Designing a nanobody against a Bradyrhizobium DUF6894 protein

An acidic surface with hydrophobic side chains scattered through it poses a chemical problem: a binder must cover the nonpolar groups without stripping water from carboxylates and leaving them unpartnered. The site studied here, on a DUF6894 family protein from an unclassified Bradyrhizobium, was such a surface. Every structure and binding outcome below was computed, and none was measured.

Target sequence, possibly a single domain: MSLFYFDIWDGESLVVDEEGLDLASRRAAEIEAALSLADIAKQLEPFDSSDGLAIIVRDASGPVSRATFIGERVRQVN

Starting nanobody, 113 residues: DVQLQASGGGSVQAGGSLRLSCVASQNISSFESEGWYRQVPGSQRERVALIVRRFILYAGSVEGRFTISRDNAKNSIYLQMNNLKPEDSAVYYCRAYSGSFYWGQGTQVTVSS

Structure prediction before any mutation:
């Protein structure tokens, strides 16, 4: 088990995670980041850009992973 | 169905403080998210502070001045607003998510210079 921190970029500000989560692996932390990102995106205003929403995963040594929304408009073909 | 009742607004001079309260009709420990939004007439409602899971997201304009908190024993969500500015004048609404989004009635905050 290792302590991982999940900093959130909401498109305007960086929210530093001071508490962290004790998780089994870096892979578990990456999965937690993806799940958290989805939950946060659900709660934001419909017009917020999800391109700016990101979670930076840190451990004791610093940043180790980043989860981000990458969305592209899909044109409707008639 | 969740009912939210917001209160604590009022008039204050710039630099002053106010504490908004939002009382829920159901146990707030079950909420997936809760937060405060504000609206100036003619503009869209904007996020002020939002709790999602263990994260708290503040609007940049209120960072360091406003603090959202919960009191499960009182079924209440609070917004402590310090160092108020005229730009903070708005109607403030609390919001909760529990299967659906629920909004409180607004409480007016007026900050005079």
């Amino acid at each position: 088990m290792s302590l991982f921190y999940f900093d959130i970029w909401d498109g305007e500000s960086l929210v530093v995670d001071e508490e962290g989560l004790d998780l089994a692996s870096r892979r578990a932390a990456e999965i937690e980041a993806a799940l958290s990102l989805a939950d946060i995106a659900k709660q934001l205003e419909p017009f917020d850009s999800s391109d700016g929403l990101a979670i930076i995963v840190r451990d004791a040594s610093g940043p180790v992973s980043r989860a981000t929304f990458i969305g592209e408009r899909v044109r409707q073909v008639n | 169905d969740v009912q939210l009742q917001a209160s604590g607004g009022g008039s204050v001079q710039a630099g002053g403080s106010l504490r908004l309260s939002c009382v829920a009709s159901q146990n707030i420990s079950s909420f997936e998210s809760e937060g405060w939004y504000r609206q100036v007439p003619g503009s869209q409602r904007e996020r002020v502070a939002l709790i999602v899971r263990r994260f708290i997201l503040y609007a940049g304009s209120v960072e360091g001045r406003f603090t959202i908190s919960r009191d499960n024993a009182k079924n209440s969500i609070y917004l402590q607003m310090n160092n108020l500015k005229p730009e903070d004048s708005a109607v403030y609404y609390c919001r909760a998510y529990s299967g659906s989004f629920y909004w409180g009635q607004g409480t007016q905050v007026t900050v005079s210079s």

Numbering ran sequentially along each chain, without an antibody scheme. Each design was a single mutation of the incumbent, the best nanobody so far, and was compared with it. Mutated residues belong to the binder, and their contact partners to the target.

Design 1. Leu57Phe enlarged a CDR2 side chain that lay against the target's Ile8. Predicted binding after the mutation was much weaker, and the starting nanobody remained the incumbent. No reliable model of the complex emerged, so contacts could not explain why the ring fared poorly in this setting.

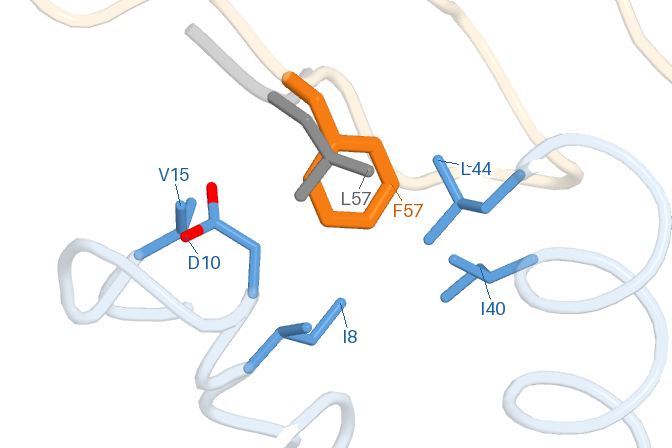
Leu57Phe near target Ile8, Asp10, Val15, Ile40 and Leu44, with the old side chain gray, the new one orange and target residues blue. In every panel, a dashed line is a polar contact in that particular model; the text counts only contacts that most of the models share.

Design 2. Arg95Lys altered a CDR3 residue that hydrogen-bonded to the backbone of target Gln43. What it produced in the model was essentially unaltered binding, and it was set aside. Lysine kept that bond and added a salt bridge to Glu45. Exposed ion pairs often barely repay the cost of displacing water, which may explain the draw.

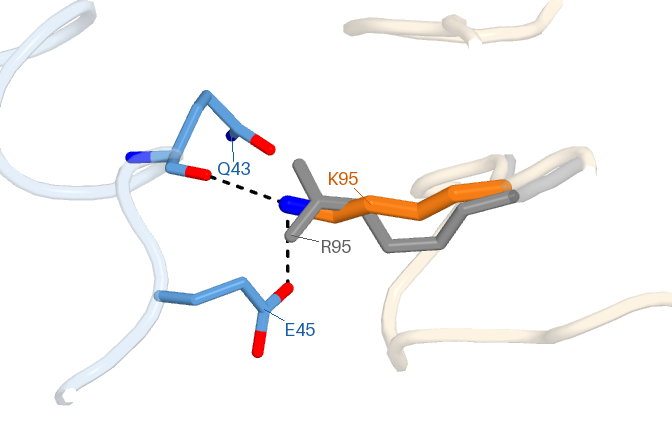
Arg95Lys beside target Gln43 and Glu45.

Design 3. Phe55Tyr added a hydroxyl to a CDR2 ring resting on the target's strand residues Phe6 and Ile8. Taking it on brought a predicted improvement in binding, and this design became the incumbent. Tyrosine stayed on Ile8, left Phe6 and hydrogen-bonded to Ser36. It probably suited the mixed surface by combining a nonpolar face with a polar tip.

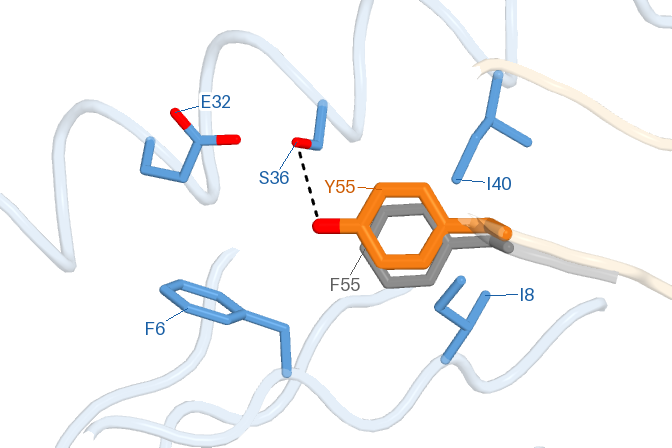
Phe55Tyr among target Phe6, Ile8, Glu32, Ser36 and Ile40.

Design 4. Phe101Tyr made the same substitution in CDR3, where the ring leaned on target Gln43. Computed binding afterwards was about the same, so the incumbent stood. Tyrosine exchanged that packing for a hydrogen bond to the backbone of Lys42, apparently an even trade.

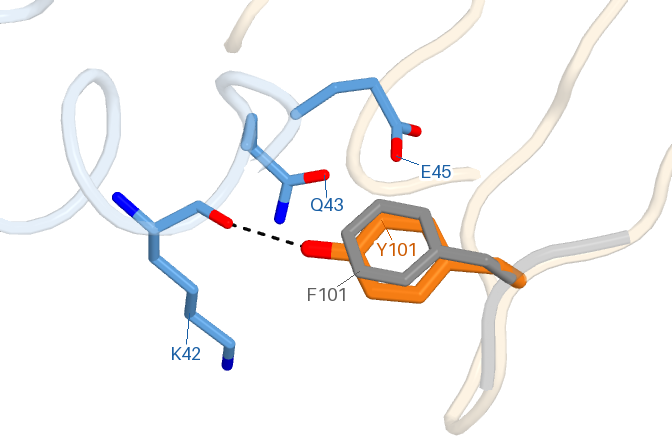
Phe101Tyr with target Lys42, Gln43 and Glu45.

Design 5. Tyr97Asp put an acid in place of a CDR3 ring that lay against target Lys42 and Gln43. The mutation produced little change in predicted binding and was not kept. Aspartate formed a salt bridge with Lys42 and a hydrogen bond with Gln43. These polar contacts seemed to compensate for the missing ring, but no more.

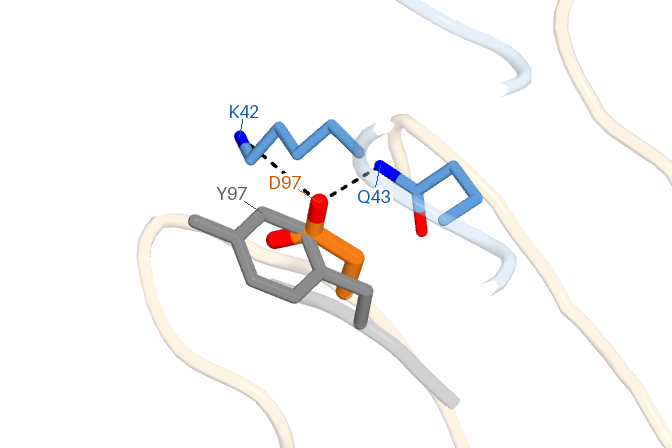
Tyr97Asp facing target Lys42 and Gln43.

Design 6. Val52Tyr enlarged a CDR2 residue seated on the target's helix at Asp39, Ile40 and Gln43. The modelled result was an improvement in binding, and the mutation joined Phe55Tyr in the incumbent. Tyrosine kept that packing and hydrogen-bonded to Asp39, plausibly covering the helix better while partnering its carboxylate. Adjustments nearby may also have contributed: the binder's Arg54 settled against Asp17 and Glu19, and its Tyr55 moved its hydrogen bond from Ser36 to the backbone of Phe6.

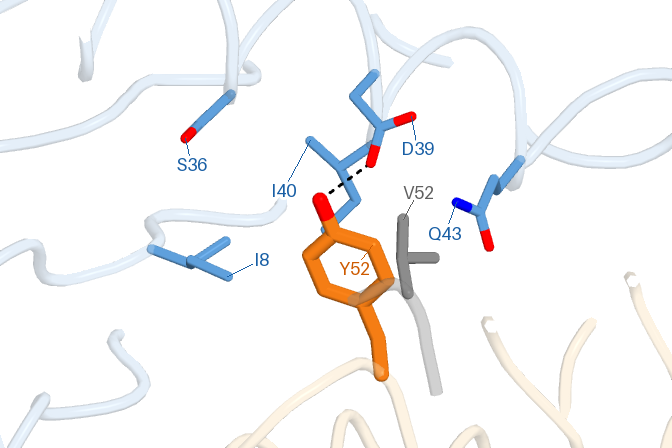
Val52Tyr with target Ile8, Ser36, Asp39, Ile40 and Gln43.

Design 7. Ile56Thr placed a smaller, polar side chain at a CDR2 position that only grazed target Val15. Binding after the mutation was predicted to be much the same, and isoleucine stayed. Threonine was equally peripheral, and its similar β-branched, uncharged side chain may have left the loop undisturbed.

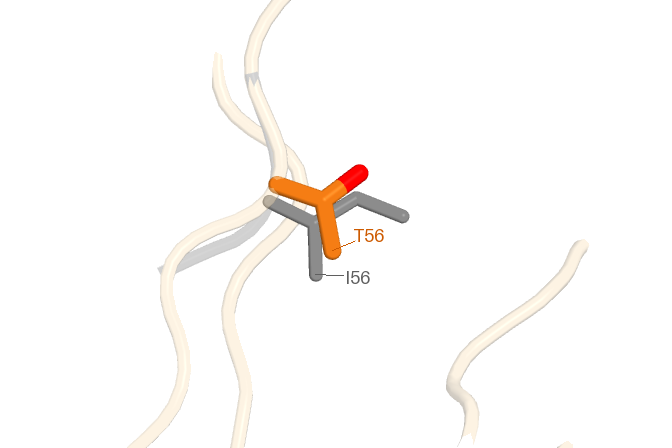
Ile56Thr, with no target residue near enough to be drawn.

Design 8. Arg54Lys changed a CDR2 residue that lay along target Asp17 and Glu19, forming a salt bridge with the former. What it produced was virtually unaltered computed binding, so arginine was retained. Lysine paired with both acids, suggesting that either long, positive side chain could serve this patch.

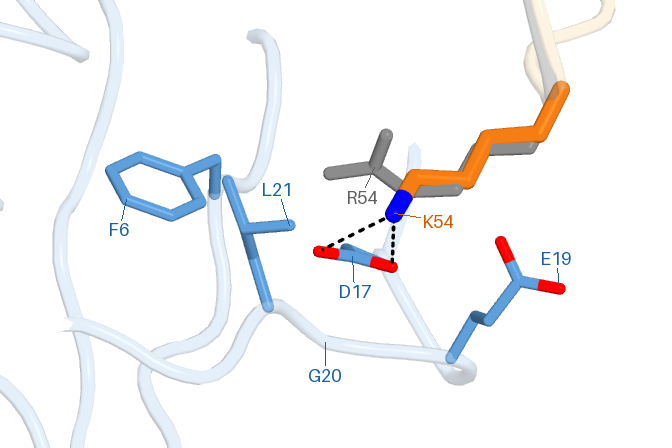
Arg54Lys near target Phe6, Asp17, Glu19, Gly20 and Leu21.

Design 9. Phe101His replaced the CDR3 ring, which by then packed against target Gln43 and Glu45. With this mutation came an improvement in predicted binding, and it was carried forward. Histidine hydrogen-bonded to the backbone of Glu45 and rested on the target's Phe47. Tyrosine had also found a backbone partner without benefit, so the advantage probably lay in how the smaller ring fitted this loop, offering polar and aromatic contact together.

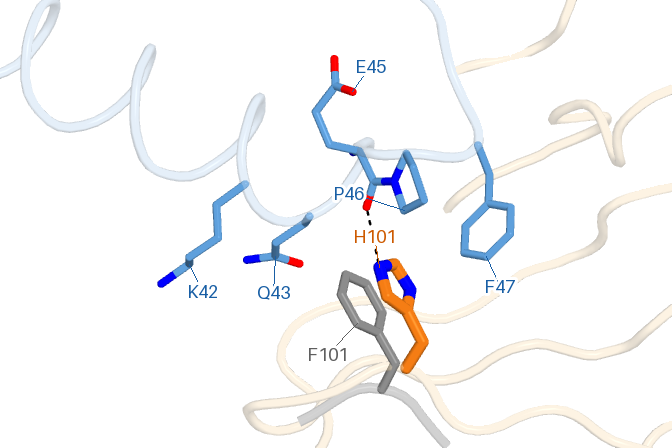
Phe101His beside target Lys42, Gln43, Glu45, Pro46 and Phe47.

Design 10. Leu57Met changed a side chain that now only brushed target Ile8, Asp10, Val15 and Ile40. Modelled binding afterwards was about the same, and the incumbent held. Methionine reached Ile8, Val15 and Ile40, but the cost of ordering its flexible chain may have cancelled the gain. The binder's Arg47 also lost its packing against Asp48.

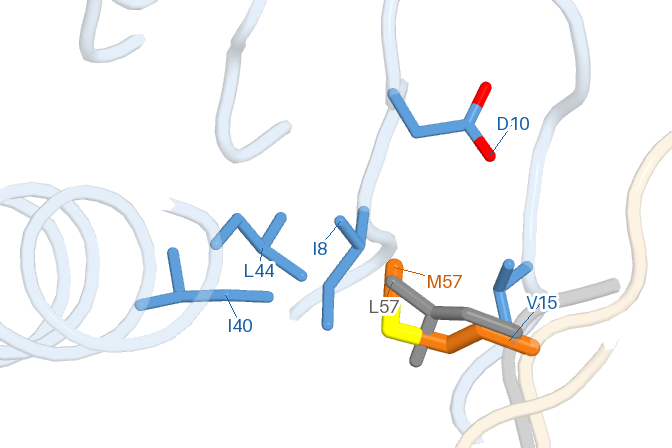
Ile8, Asp10, Val15, Ile40 and Leu44 of the target around Leu57Met.

Design 11. Ala59Ser added a hydroxyl to a CDR2 residue scarcely in contact with target Glu12. It produced no real change in predicted binding and was dropped. Serine remained just as distant, so its hydroxyl presumably had little to offer the target.

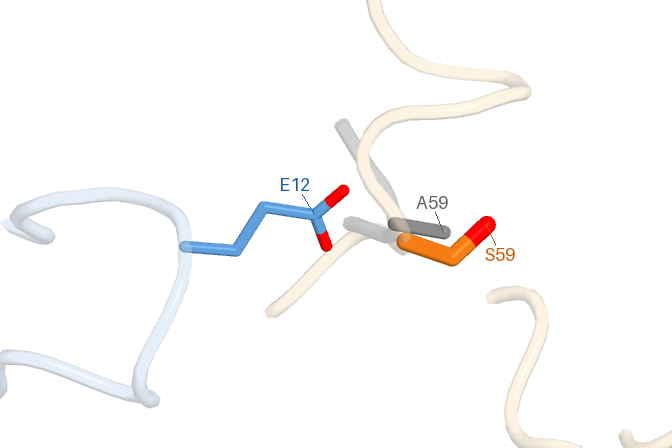
Ala59Ser near target Glu12.

Design 12. Ile56Lys introduced a positive charge at the position skirting target Val15. The computed result was a large loss of binding, and the mutation was discarded. Lysine made no new contact, while the binder's Tyr52 lost its packing on Ile8. Since threonine had been tolerated, the loop's shape may have depended on β-branching or a neutral residue, though the contacts left this uncertain.

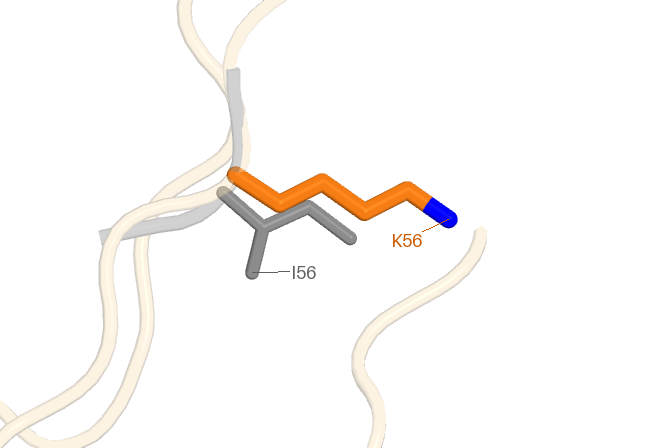
Ile56Lys, shown without target residues because none lay close enough.

Design 13. Tyr58Gly removed a CDR2 side chain that made only glancing contact with target Asp10. Binding after the mutation was predicted to be far weaker, and tyrosine was kept. The glycine backbone hydrogen-bonded to Asp10, but the binder's Tyr52 came away from Ile8 and its Arg54 from Glu19, amid other shifts. The tyrosine had probably supported CDR2, which glycine would leave more mobile.

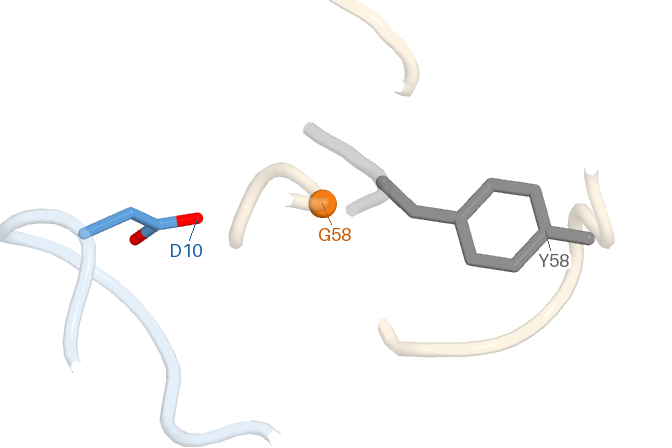
Tyr58Gly next to target Asp10.

Design 14. Leu57Phe was tried in the current incumbent, where leucine sat loosely by target Ile8, Asp10, Val15 and Ile40. What it produced was tighter predicted binding, and this design became the incumbent. Phenylalanine packed against all these residues, and the binder's Tyr37 gained contact with Asp48. The same mutation had fared badly in design 1, so the intervening changes at positions 52, 55 and 101 had presumably created a pose with room for the ring. Which of them mattered was not isolated.

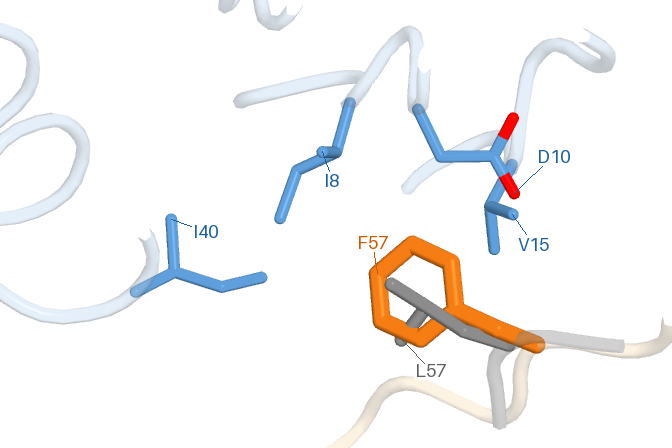
Leu57Phe among target Ile8, Asp10, Val15 and Ile40.

Design 15. Tyr55Asn shortened a residue that covered target Ile8, Val15 and Asp17 and hydrogen-bonded to the backbone of Phe6. The predicted result was a severe loss of binding, so tyrosine stayed. The complex could not be modelled with confidence. A likely reading was that a polar group was useful here only when an aromatic ring also covered the nonpolar surface.

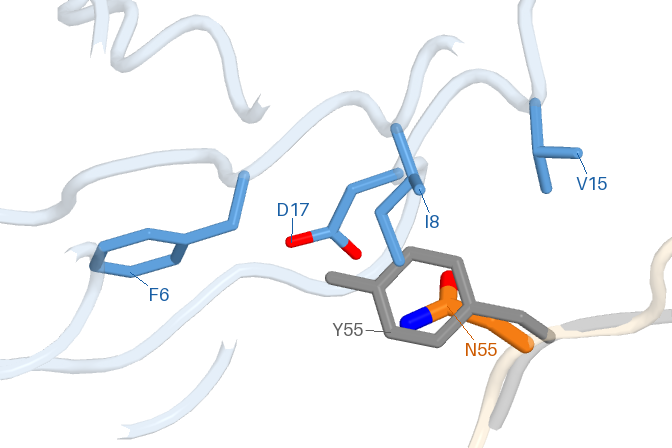
Tyr55Asn with target Phe6, Ile8, Val15 and Asp17.

Design 16. Ala59Tyr placed a large ring at the position on the fringe of target Glu12. Computed binding afterwards was roughly the same, and alanine remained. Tyrosine hydrogen-bonded to Asp10 and packed along Asp10, Glu12 and Ser13. However, the binder's Phe57 left Ile40, and its Gly60 and His101 lost their hydrogen bonds to Glu12 and the Glu45 backbone, so gains and losses seemed to balance.

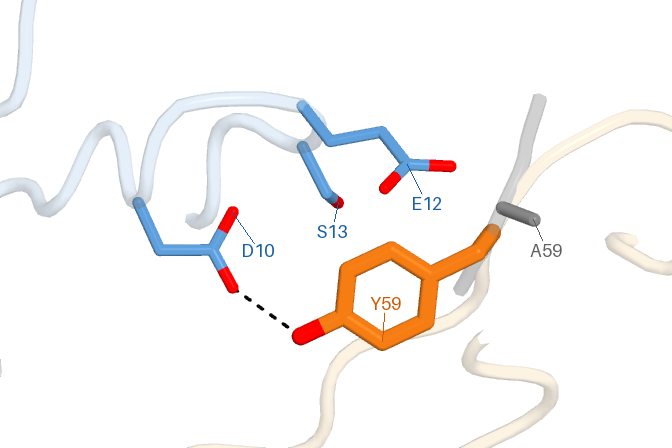
Ala59Tyr alongside target Asp10, Glu12 and Ser13.

Design 17. Phe57Trp enlarged the ring nestled among target Ile8, Asp10, Val15 and Ile40. It produced much weaker modelled binding and was not adopted. Tryptophan kept the other partners but lost Ile40, while the binder's Tyr37 and Arg47 lost packing on Asp48 and its Gly60 lost the bond to Glu12. The indole was probably too large to fit without displacing its neighbors.

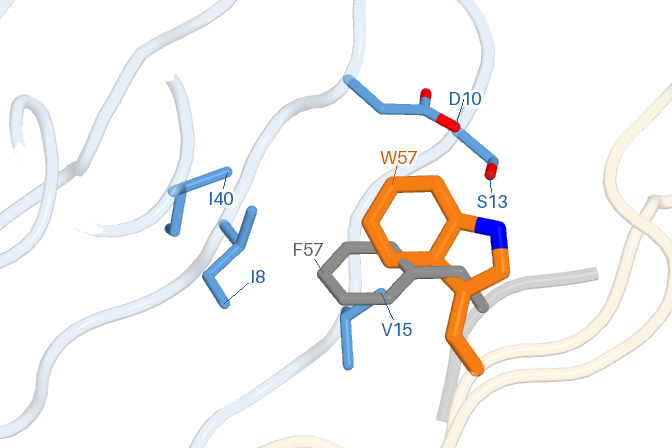
Phe57Trp near target Ile8, Asp10, Ser13, Val15 and Ile40.

Design 18. Arg54Tyr removed the charge from the residue that lay along target Asp17 and Glu19 and paired with Asp17. The result was a large predicted loss of binding, and the incumbent was unchanged. Tyrosine kept the packing but offered Asp17 only a hydrogen bond, and the binder's neighboring Arg53 lost its salt bridges to the target's Glu32 and Asp39. Given that lysine had been tolerated, positive charge appeared to be what this position needed.

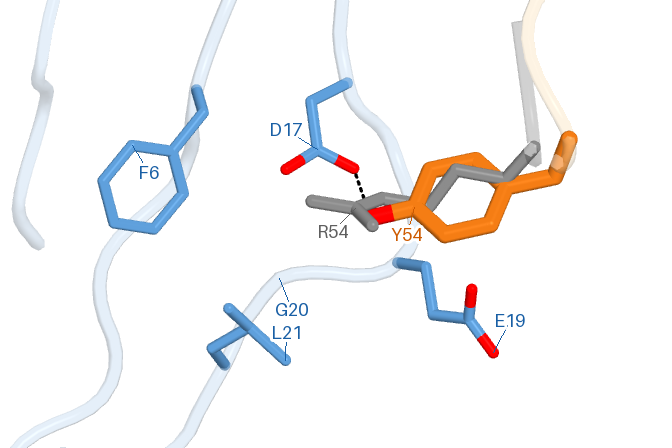
Arg54Tyr with target Phe6, Asp17, Glu19, Gly20 and Leu21.

The best nanobody overall was design 14, carrying Val52Tyr, Phe55Tyr, Leu57Phe and Phe101His. Its interface was modelled with confidence, and its predicted binding was far stronger than that of the starting nanobody.

Final sequence: DVQLQASGGGSVQAGGSLRLSCVASQNISSFESEGWYRQVPGSQRERVALIYRRYIFYAGSVEGRFTISRDNAKNSIYLQMNNLKPEDSAVYYCRAYSGSHYWGQGTQVTVSS

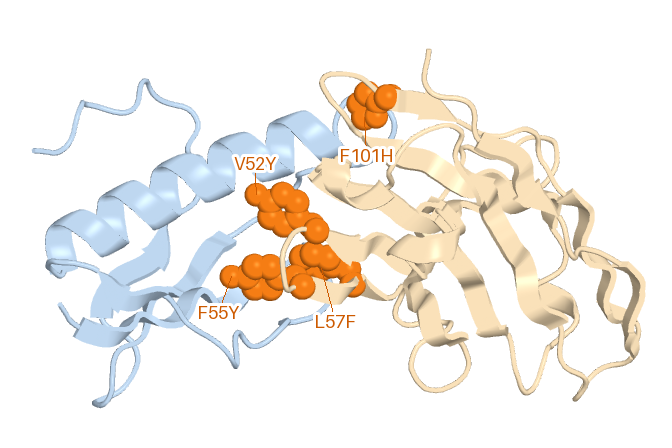
The final complex, with the target pale blue, the binder pale orange and side chains differing from the start as orange spheres.

The predictions favored an interface carried mainly by CDR2, with aromatic rings over the target's nonpolar Ile8, Val15 and Ile40. Tyrosine suited binder positions 52 and 55, where it could also hydrogen-bond to Asp39 and the Phe6 backbone. Phenylalanine suited position 57, but only with the earlier mutations in place. Beside these rings, the models favored arginine or lysine at 54, facing Asp17 and Glu19. The binder's Arg53, never itself varied, paired with the target's Glu32 and Asp39. In CDR3, histidine at 101 best matched the target loop around Glu45 and Phe47, while positions 95 and 97, like 59 in CDR2, accepted the alternatives tried.

The predictions argued against a small polar residue at 55, tryptophan at 57 and loss of the charge at 54. They also disfavored lysine at 56 and glycine at 58, positions that hardly met the target but may have held CDR2 in shape. Extra contacts alone were no guarantee: the models favored side chains that fitted their own patch while leaving the rest of the interface well seated.